Client: The target is a DUF309 domain-containing protein from Cyanophyceae. What is its binding site like?

Target sequence: MDTEIPEEFWQGIDQFNQSDFYACHDTLEAIWIEAPVLDKNFYQGILQIAVGLYHLGNHNWRGAVILMGEGLNRLSNYQPDYHGIDVEQLIDETSEFLGQVQQIGTDRVSQIVLIPTSSEGQIFLRPPIIQKVQSSA

Starting minibinder, 88 residues: RNYYIEHQDDKAVFFYMYFGGEEYPVLLMPFPKDKVEVFVANQNTGEPLLLTRPAEDLIEDLEEEYEDTLDDEFFDAAEDSIDYLMSQ

The two are predicted to dock like this:
Amino acid sequence: MDTEIPEEFWQGIDQFNQSDFYACHDTLEAIWIEAPVLDKNFYQGILQIAVGLYHLGNHNWRGAVILMGEGLNRLSNYQPDYHGIDVEQLIDETSEFLGQVQQIGTDRVSQIVLIPTSSEGQIFLRPPIIQKVQSSA
Amino acid sequence: RNYYIEHQDDKAVFFYMYFGGEEYPVLLMPFPKDKVEVFVANQNTGEPLLLTRPAEDLIEDLEEEYEDTLDDEFFDAAEDSIDYLMSQ
Repeated sequence: MDTEIPEEFWQGIDQFNQSDFYACHDTLEAIWIEAPVLDKNFYQGILQIAVGLYHLGNHNWRGAVILMGEGLNRLSNYQPDYHGIDVEQLIDETSEFLGQVQQIGTDRVSQIVLIPTSSEGQIFLRPPIIQKVQSSA
Repeated sequence: RNYYIEHQDDKAVFFYMYFGGEEYPVLLMPFPKDKVEVFVANQNTGEPLLLTRPAEDLIEDLEEEYEDTLDDEFFDAAEDSIDYLMSQ
């Protein structure tokens, strides 16, 4: 059964990939509210990862870990790809990132910088990127 | 009574609720513009809840949408959590 992607979905993906996680949240939440049942967990999974990253940027370790972990669970049923998103790659990259956050721990969460700076005592992490499925043409 | 606080500070209130013999995590976190975000991981009903609303409206919005899914103790715990977060 095929469902349709709203046009604004790709705006949400662009916002995610620009680390504008608050805007990504607003865009995807609006889509999720009206989404078909088959797609709700797809949007929810991406939305939870975005919100987790937002909270990580505010040094909320617990919110980041819980939301990202649950988002991965929601996306697992949409592998390997869904609606033009390489879901398997997103899951793999987010799982690796989450492992790094978990190893850092709550005591050092304030040292995390998602955008690199030249400061001693900083831990630089690259957030995951959501990629489109490449056509096998 | 049917919940316990696992953690609370200025960034989050995290508690577990018991419903139908199962426990499920609930997370409330502050969000910009005086909003609060609530996350309920639903391991038994199939759909998680993630909702962000102005703090003063969140409980009423949750009751309107989820009163048949979430019990009265959840709404009481969530309201206490919102009060805690907004007092920080």

Consultant: The site is mostly helical, with aromatic and aliphatic residues such as Tyr22, Val51, Tyr54, Ile66 and Leu67 among polar ones such as His55, Arg62, Glu70 and Arg74. The binder meets it mainly with beta strands. All structures and shifts in binding here are computed, with no measurement to confirm them.

Client: What does changing binder histidine 7 to tyrosine do?

Consultant: His7, on strand 1, lies against target Arg62 and hydrogen-bonds to it. Predicted binding is about the same, so the start remains the running best. Tyrosine keeps the packing without the bond, which suggests that bond is dispensable.

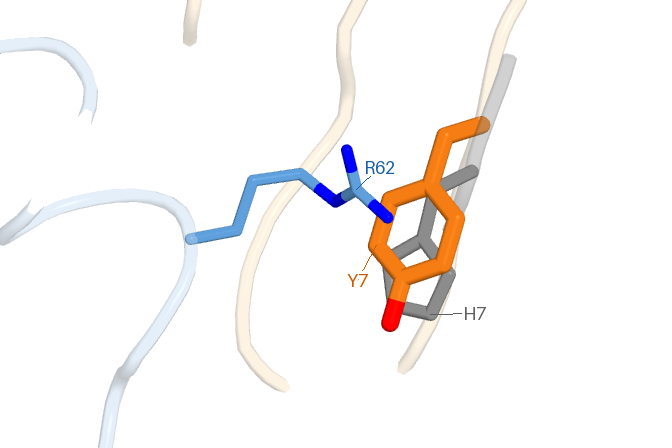
Histidine 7 to tyrosine beside target Arg62, with the old side chain gray, the new one orange and target residues blue. Each close-up shows one of several predicted models, with close polar atoms joined by dashes; the text counts only contacts that most of the models share.

Client: And proline 32 to tryptophan?

Consultant: Pro32, on strand 3, rests against target Tyr22 and Tyr54. The modelled interaction holds level, and proline stays. Tryptophan touches only Tyr22, and binder Leu50 loses target Leu47, so the bulk seems to buy nothing.

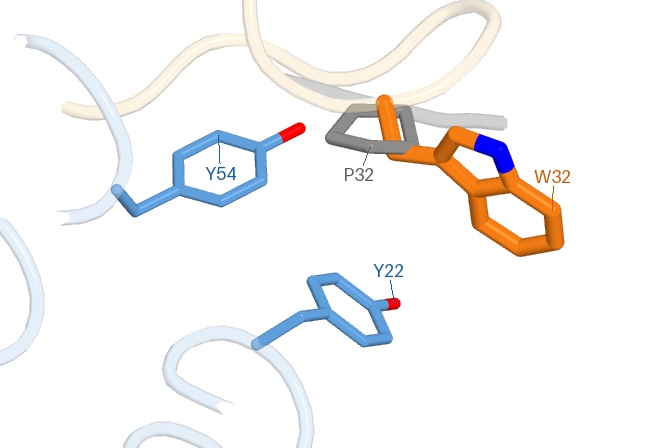
Proline 32 to tryptophan, with target Tyr22 and Tyr54.

Client: How about methionine 29 to threonine?

Consultant: Met29, also on strand 3, contacts target His55 and Leu67. The variant is expected to be a weaker binder and is dropped. Its placement is uncertain, but a short, branched side chain probably cannot match methionine's reach.

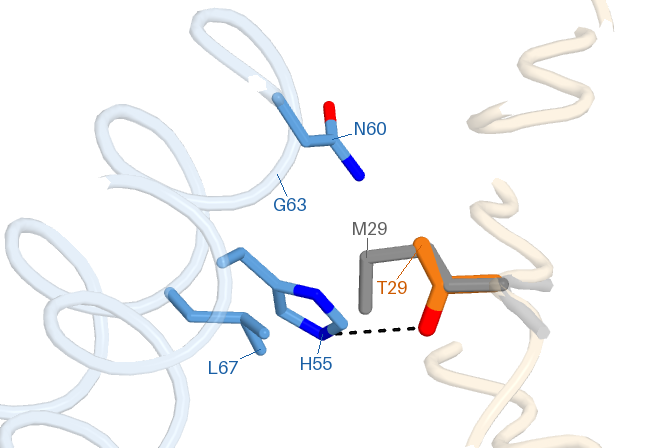
Methionine 29 to threonine, with target His55, Asn60, Gly63 and Leu67.

Client: What about lysine 35 to phenylalanine?

Consultant: Lys35, on strand 4, only grazes target Tyr22. The change is a predicted loss, so lysine stays. No reliable arrangement emerges, and such a faint original contact does not explain the result.

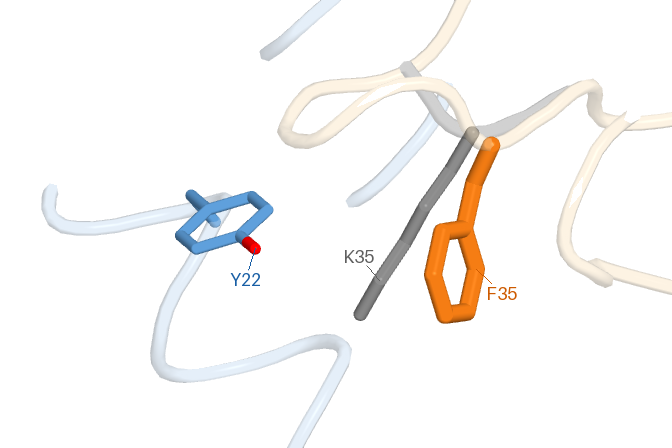
Lysine 35 to phenylalanine, with target Tyr22.

Client: This step combines leucine 27 to tyrosine, proline 32 to tryptophan and glycine 46 to aspartate. What happens?

Consultant: Leu27, on strand 3, touches target Ile66; Pro32 meets target Tyr22 and Tyr54; Gly46, on strand 5, brushes target Asn41 and Arg74. The combination is computed to be unfavorable and is set aside. There is no dependable structure to inspect. Since Trp32 alone is neutral, the cause probably involves one or both of the other changes.

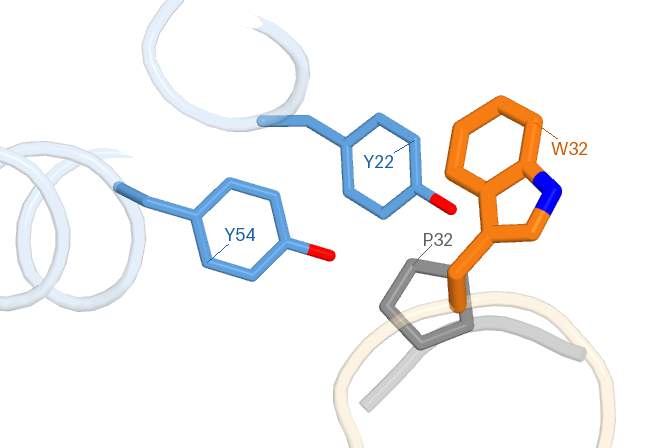
Proline 32 to tryptophan, with target Tyr22 and Tyr54.

Client: And arginine 53 to methionine?

Consultant: Arg53, on strand 5, makes marginal contact with target Glu29. The modelled interaction gets weaker, so arginine stays. The new geometry is unclear, though removing a positive charge near glutamate may cost some attraction.

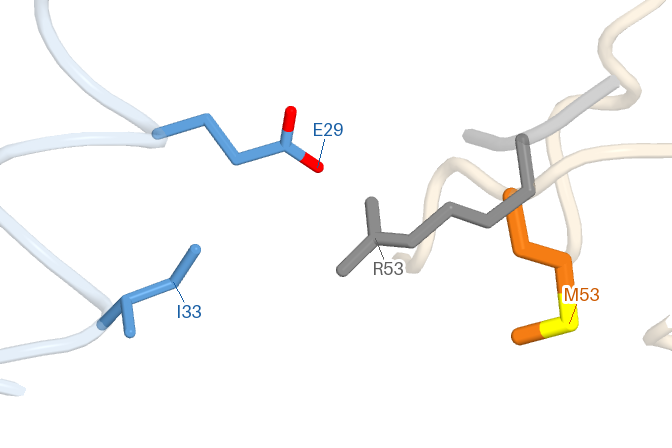
Arginine 53 to methionine, with target Glu29 and Ile33.

Client: What comes of proline 48 to serine?

Consultant: Pro48, on strand 5, sits against target Gln44 and Arg74. The modelled interface improves, making this the running best. Serine hydrogen-bonds to Arg74 through both backbone and side chain, which likely suits that charged partner better than a proline ring does. Elsewhere, binder Met29 picks up target Gly63, while binder Phe39 loses target Gln48.

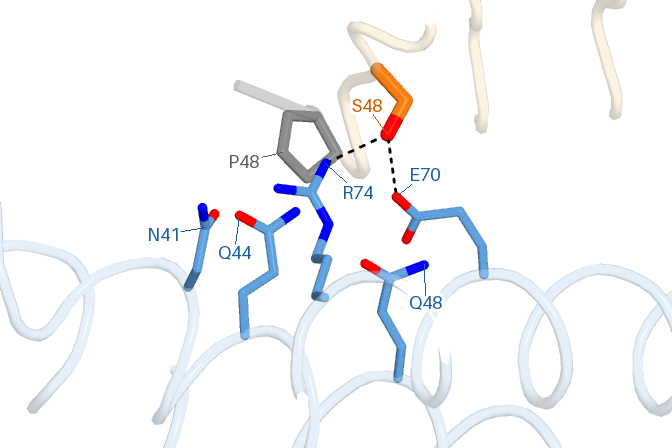
Proline 48 to serine, with target Asn41, Gln44, Gln48, Glu70 and Arg74.

Client: Then serine 48 to threonine?

Consultant: Ser48 has those hydrogen bonds to target Arg74. This is a predicted loss, and serine stays. Threonine retains the side-chain bond but not the backbone one, perhaps because its extra methyl shifts the strand.

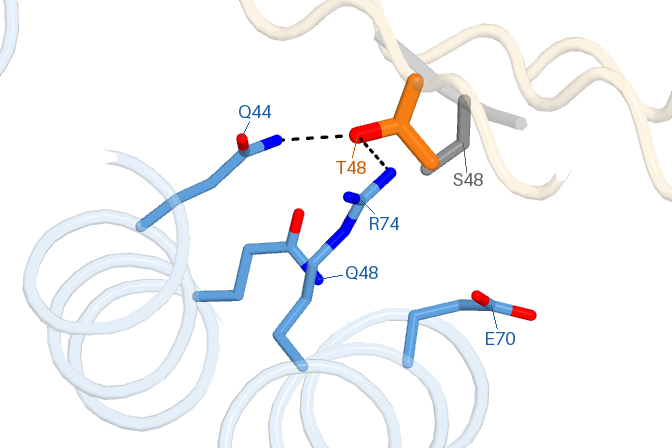
Serine 48 to threonine, with target Gln44, Gln48, Glu70 and Arg74.

Client: What of methionine 29 to serine, proline 32 to isoleucine and phenylalanine 39 to leucine together?

Consultant: On the target, Met29 touches His55, Gly63 and Leu67; Pro32 touches Tyr22 and Tyr54; and Phe39, from strand 4, covers Ile66, Leu67 and Glu70. The variant is expected to be a far weaker binder and is discarded. It cannot be placed reliably. Shrinking the side chains around target Leu67 may hollow out the interface, but no single change can be blamed.

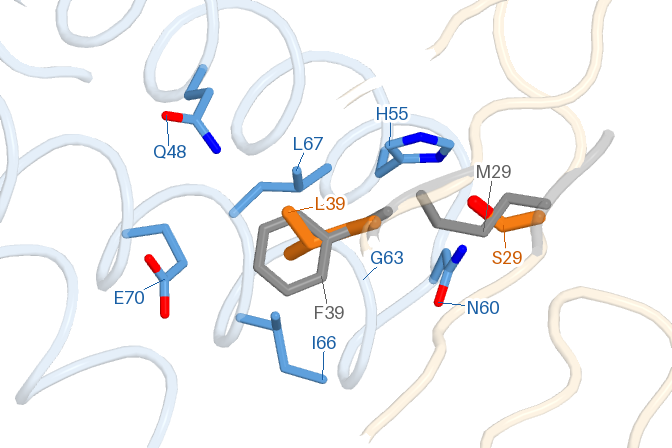
Phenylalanine 39 to leucine and methionine 29 to serine, with target residues including His55, Gly63, Ile66, Leu67 and Glu70.

Client: And serine 48 to arginine?

Consultant: Ser48 still bonds to target Arg74 through backbone and hydroxyl. The modelled interface deteriorates, so serine remains. Arginine keeps the backbone bond and lies along target Glu70, forming a salt bridge. Presumably that does not repay losing the hydroxyl and putting a bulky cation near Arg74.

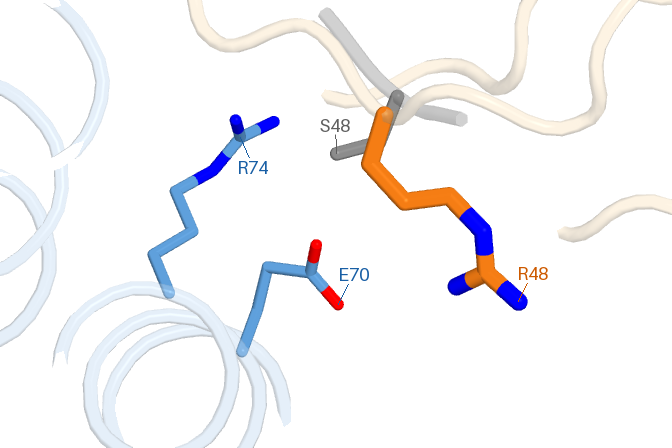
Serine 48 to arginine, with target Glu70 and Arg74.

Client: How does glutamate 37 to aspartate fare?

Consultant: Glu37, on strand 4, hydrogen-bonds to target His55. The change is a predicted gain and joins the running best. Aspartate keeps that bond, while binder Phe31 loses contact with His55. The contacts leave the gain unexplained, though a shorter side chain may cost less to hold still.

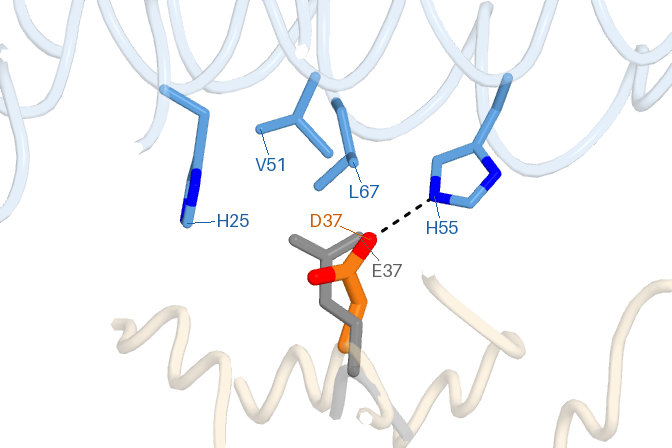
Glutamate 37 to aspartate, with target His25, Val51, His55 and Leu67.

Client: What about lysine 33 to aspartate?

Consultant: Lys33, in a loop, hardly reaches target Tyr22. The change is computed to be unfavorable and is not kept. Aspartate does gain a hydrogen bond to Tyr22, but reversing the charge or stripping water from the carboxylate may cost more.

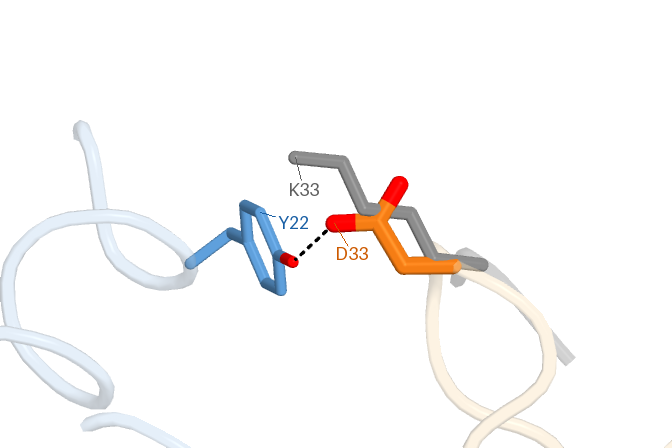
Lysine 33 to aspartate, with target Tyr22.

Client: And alanine 41 to lysine?

Consultant: Ala41, on strand 4, touches target Glu70 in the starting design but has no consistent partner in the running best. The modelled interaction gets stronger, and lysine is carried forward. Its length and positive charge allow a salt bridge with Glu70, the likely source of the gain.

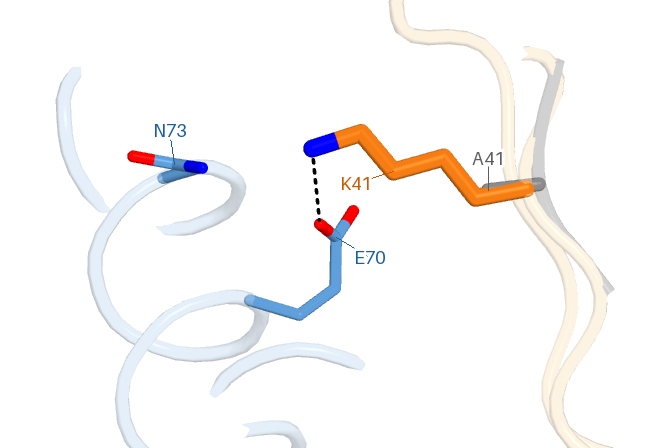
Alanine 41 to lysine, with target Glu70 and Asn73.

Client: What does phenylalanine 14 to leucine do?

Consultant: Phe14, on strand 2, leans on target Arg62 and Ile66. Predicted binding is essentially unchanged, so phenylalanine stays. Leucine reaches only Arg62, which binder Leu27 stops touching. This patch apparently tolerates lighter packing.

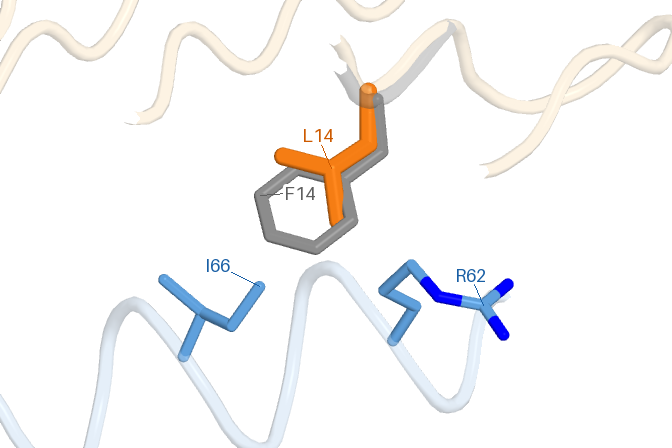
Phenylalanine 14 to leucine, with target Arg62 and Ile66.

Client: This step combines phenylalanine 31 to tyrosine, proline 32 to phenylalanine and leucine 50 to tryptophan. What happens?

Consultant: Phe31, on strand 3, contacts target Tyr22, His25 and Tyr54, and Pro32 shares those tyrosines. Leu50, on strand 5, touches target Gln48, Val51 and Leu67, with a backbone hydrogen bond to Gln44. The set is computed to be favorable and becomes the running best.

Tyr31 keeps the old contacts, adds target Val51 and hydrogen-bonds to target His25. Phe32 rests on target Tyr22, with a backbone bond to Tyr54. Trp50 spreads across target Trp32, Gln44, Leu47, Gln48, Val51 and Leu67. Binder Thr52 gives up its bond to target His25, and binder Arg53 a salt bridge it has by now with target Glu29. Broader aromatic packing plausibly outweighs those losses, though this step cannot apportion the credit.

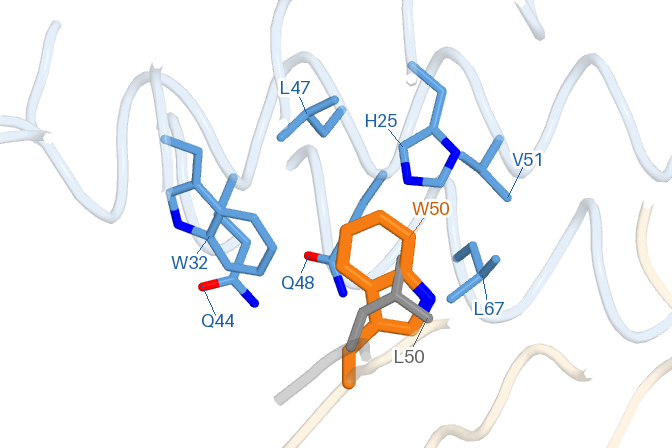
Leucine 50 to tryptophan, with target His25, Trp32, Gln44, Leu47, Gln48, Val51 and Leu67.

Client: Then tryptophan 50 to methionine?

Consultant: Trp50 covers the patch just described. The modelled interface deteriorates, so tryptophan stays. Methionine holds only target Gln48, Val51 and Leu67, although binder Arg53 regains its salt bridge. This suggests that the large ring's reach to target Trp32, Gln44 and Leu47 matters.

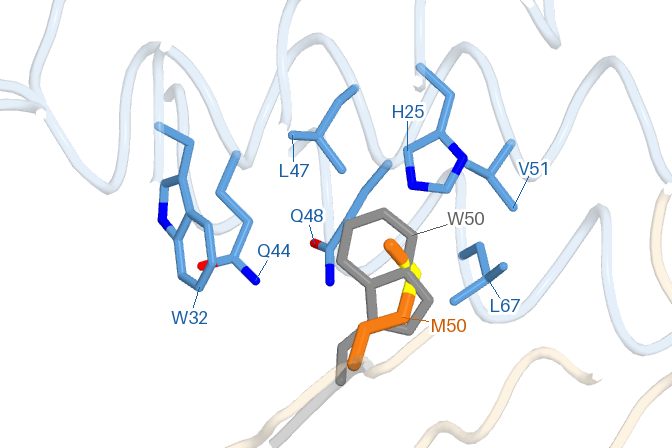
Tryptophan 50 to methionine, with target His25, Trp32, Gln44, Leu47, Gln48, Val51 and Leu67.

Client: And phenylalanine 39 to tyrosine?

Consultant: Phe39 lies over target Ile66, Leu67 and Glu70. The variant is expected to bind about equally well, and phenylalanine stays. Tyrosine preserves the packing and hydrogen-bonds to Glu70, while binder Phe14 loses target Arg62, so the effects may cancel.

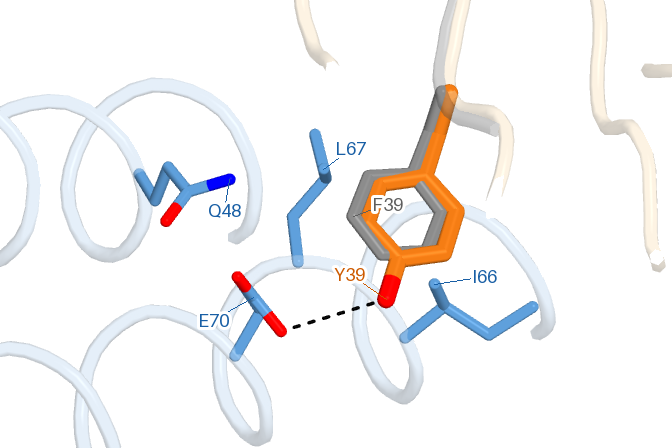
Phenylalanine 39 to tyrosine, with target Gln48, Ile66, Leu67 and Glu70.

Client: Which design is best overall?

Consultant: The one carrying Tyr31, Phe32, Asp37, Lys41, Ser48 and Trp50, which is expected to be a far stronger binder than the start.

Its sequence: RNYYIEHQDDKAVFFYMYFGGEEYPVLLMPYFKDKVDVFVKNQNTGESLWLTRPAEDLIEDLEEEYEDTLDDEFFDAAEDSIDYLMSQ

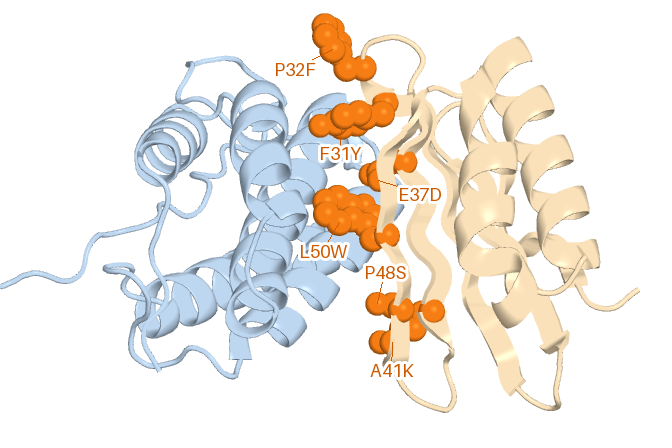
The whole final complex, with the target pale blue, the binder pale orange and side chains that differ from the start as orange spheres.

Client: So what does this target want from a binder?

Consultant: The predictions favor broad nonpolar packing: tryptophan at binder position 50 over target Leu47 and Val51, an aromatic ring at 39 over target Ile66 and Leu67, and methionine's length at 29. Aromatics at 31 and 32 suit the target's tyrosines, though they are supported only together with Trp50.

Around that packing, they favor aspartate at 37 for target His55, serine at 48 for target Arg74, and lysine at 41 near target Glu70. That lysine's salt bridge is not a steady feature of the final model, where binder Ser48 also bonds to Glu70. Binder positions 7 and 14, beside target Arg62, appear more tolerant.

The predictions argue against shortening binder residue 29, shrinking 50, putting threonine or arginine at 48, or giving up the positive side chains at 33, 35 and 53. An added hydrogen bond or salt bridge is no guarantee of a predicted gain, so the side chain's size and charge should also suit its neighbors.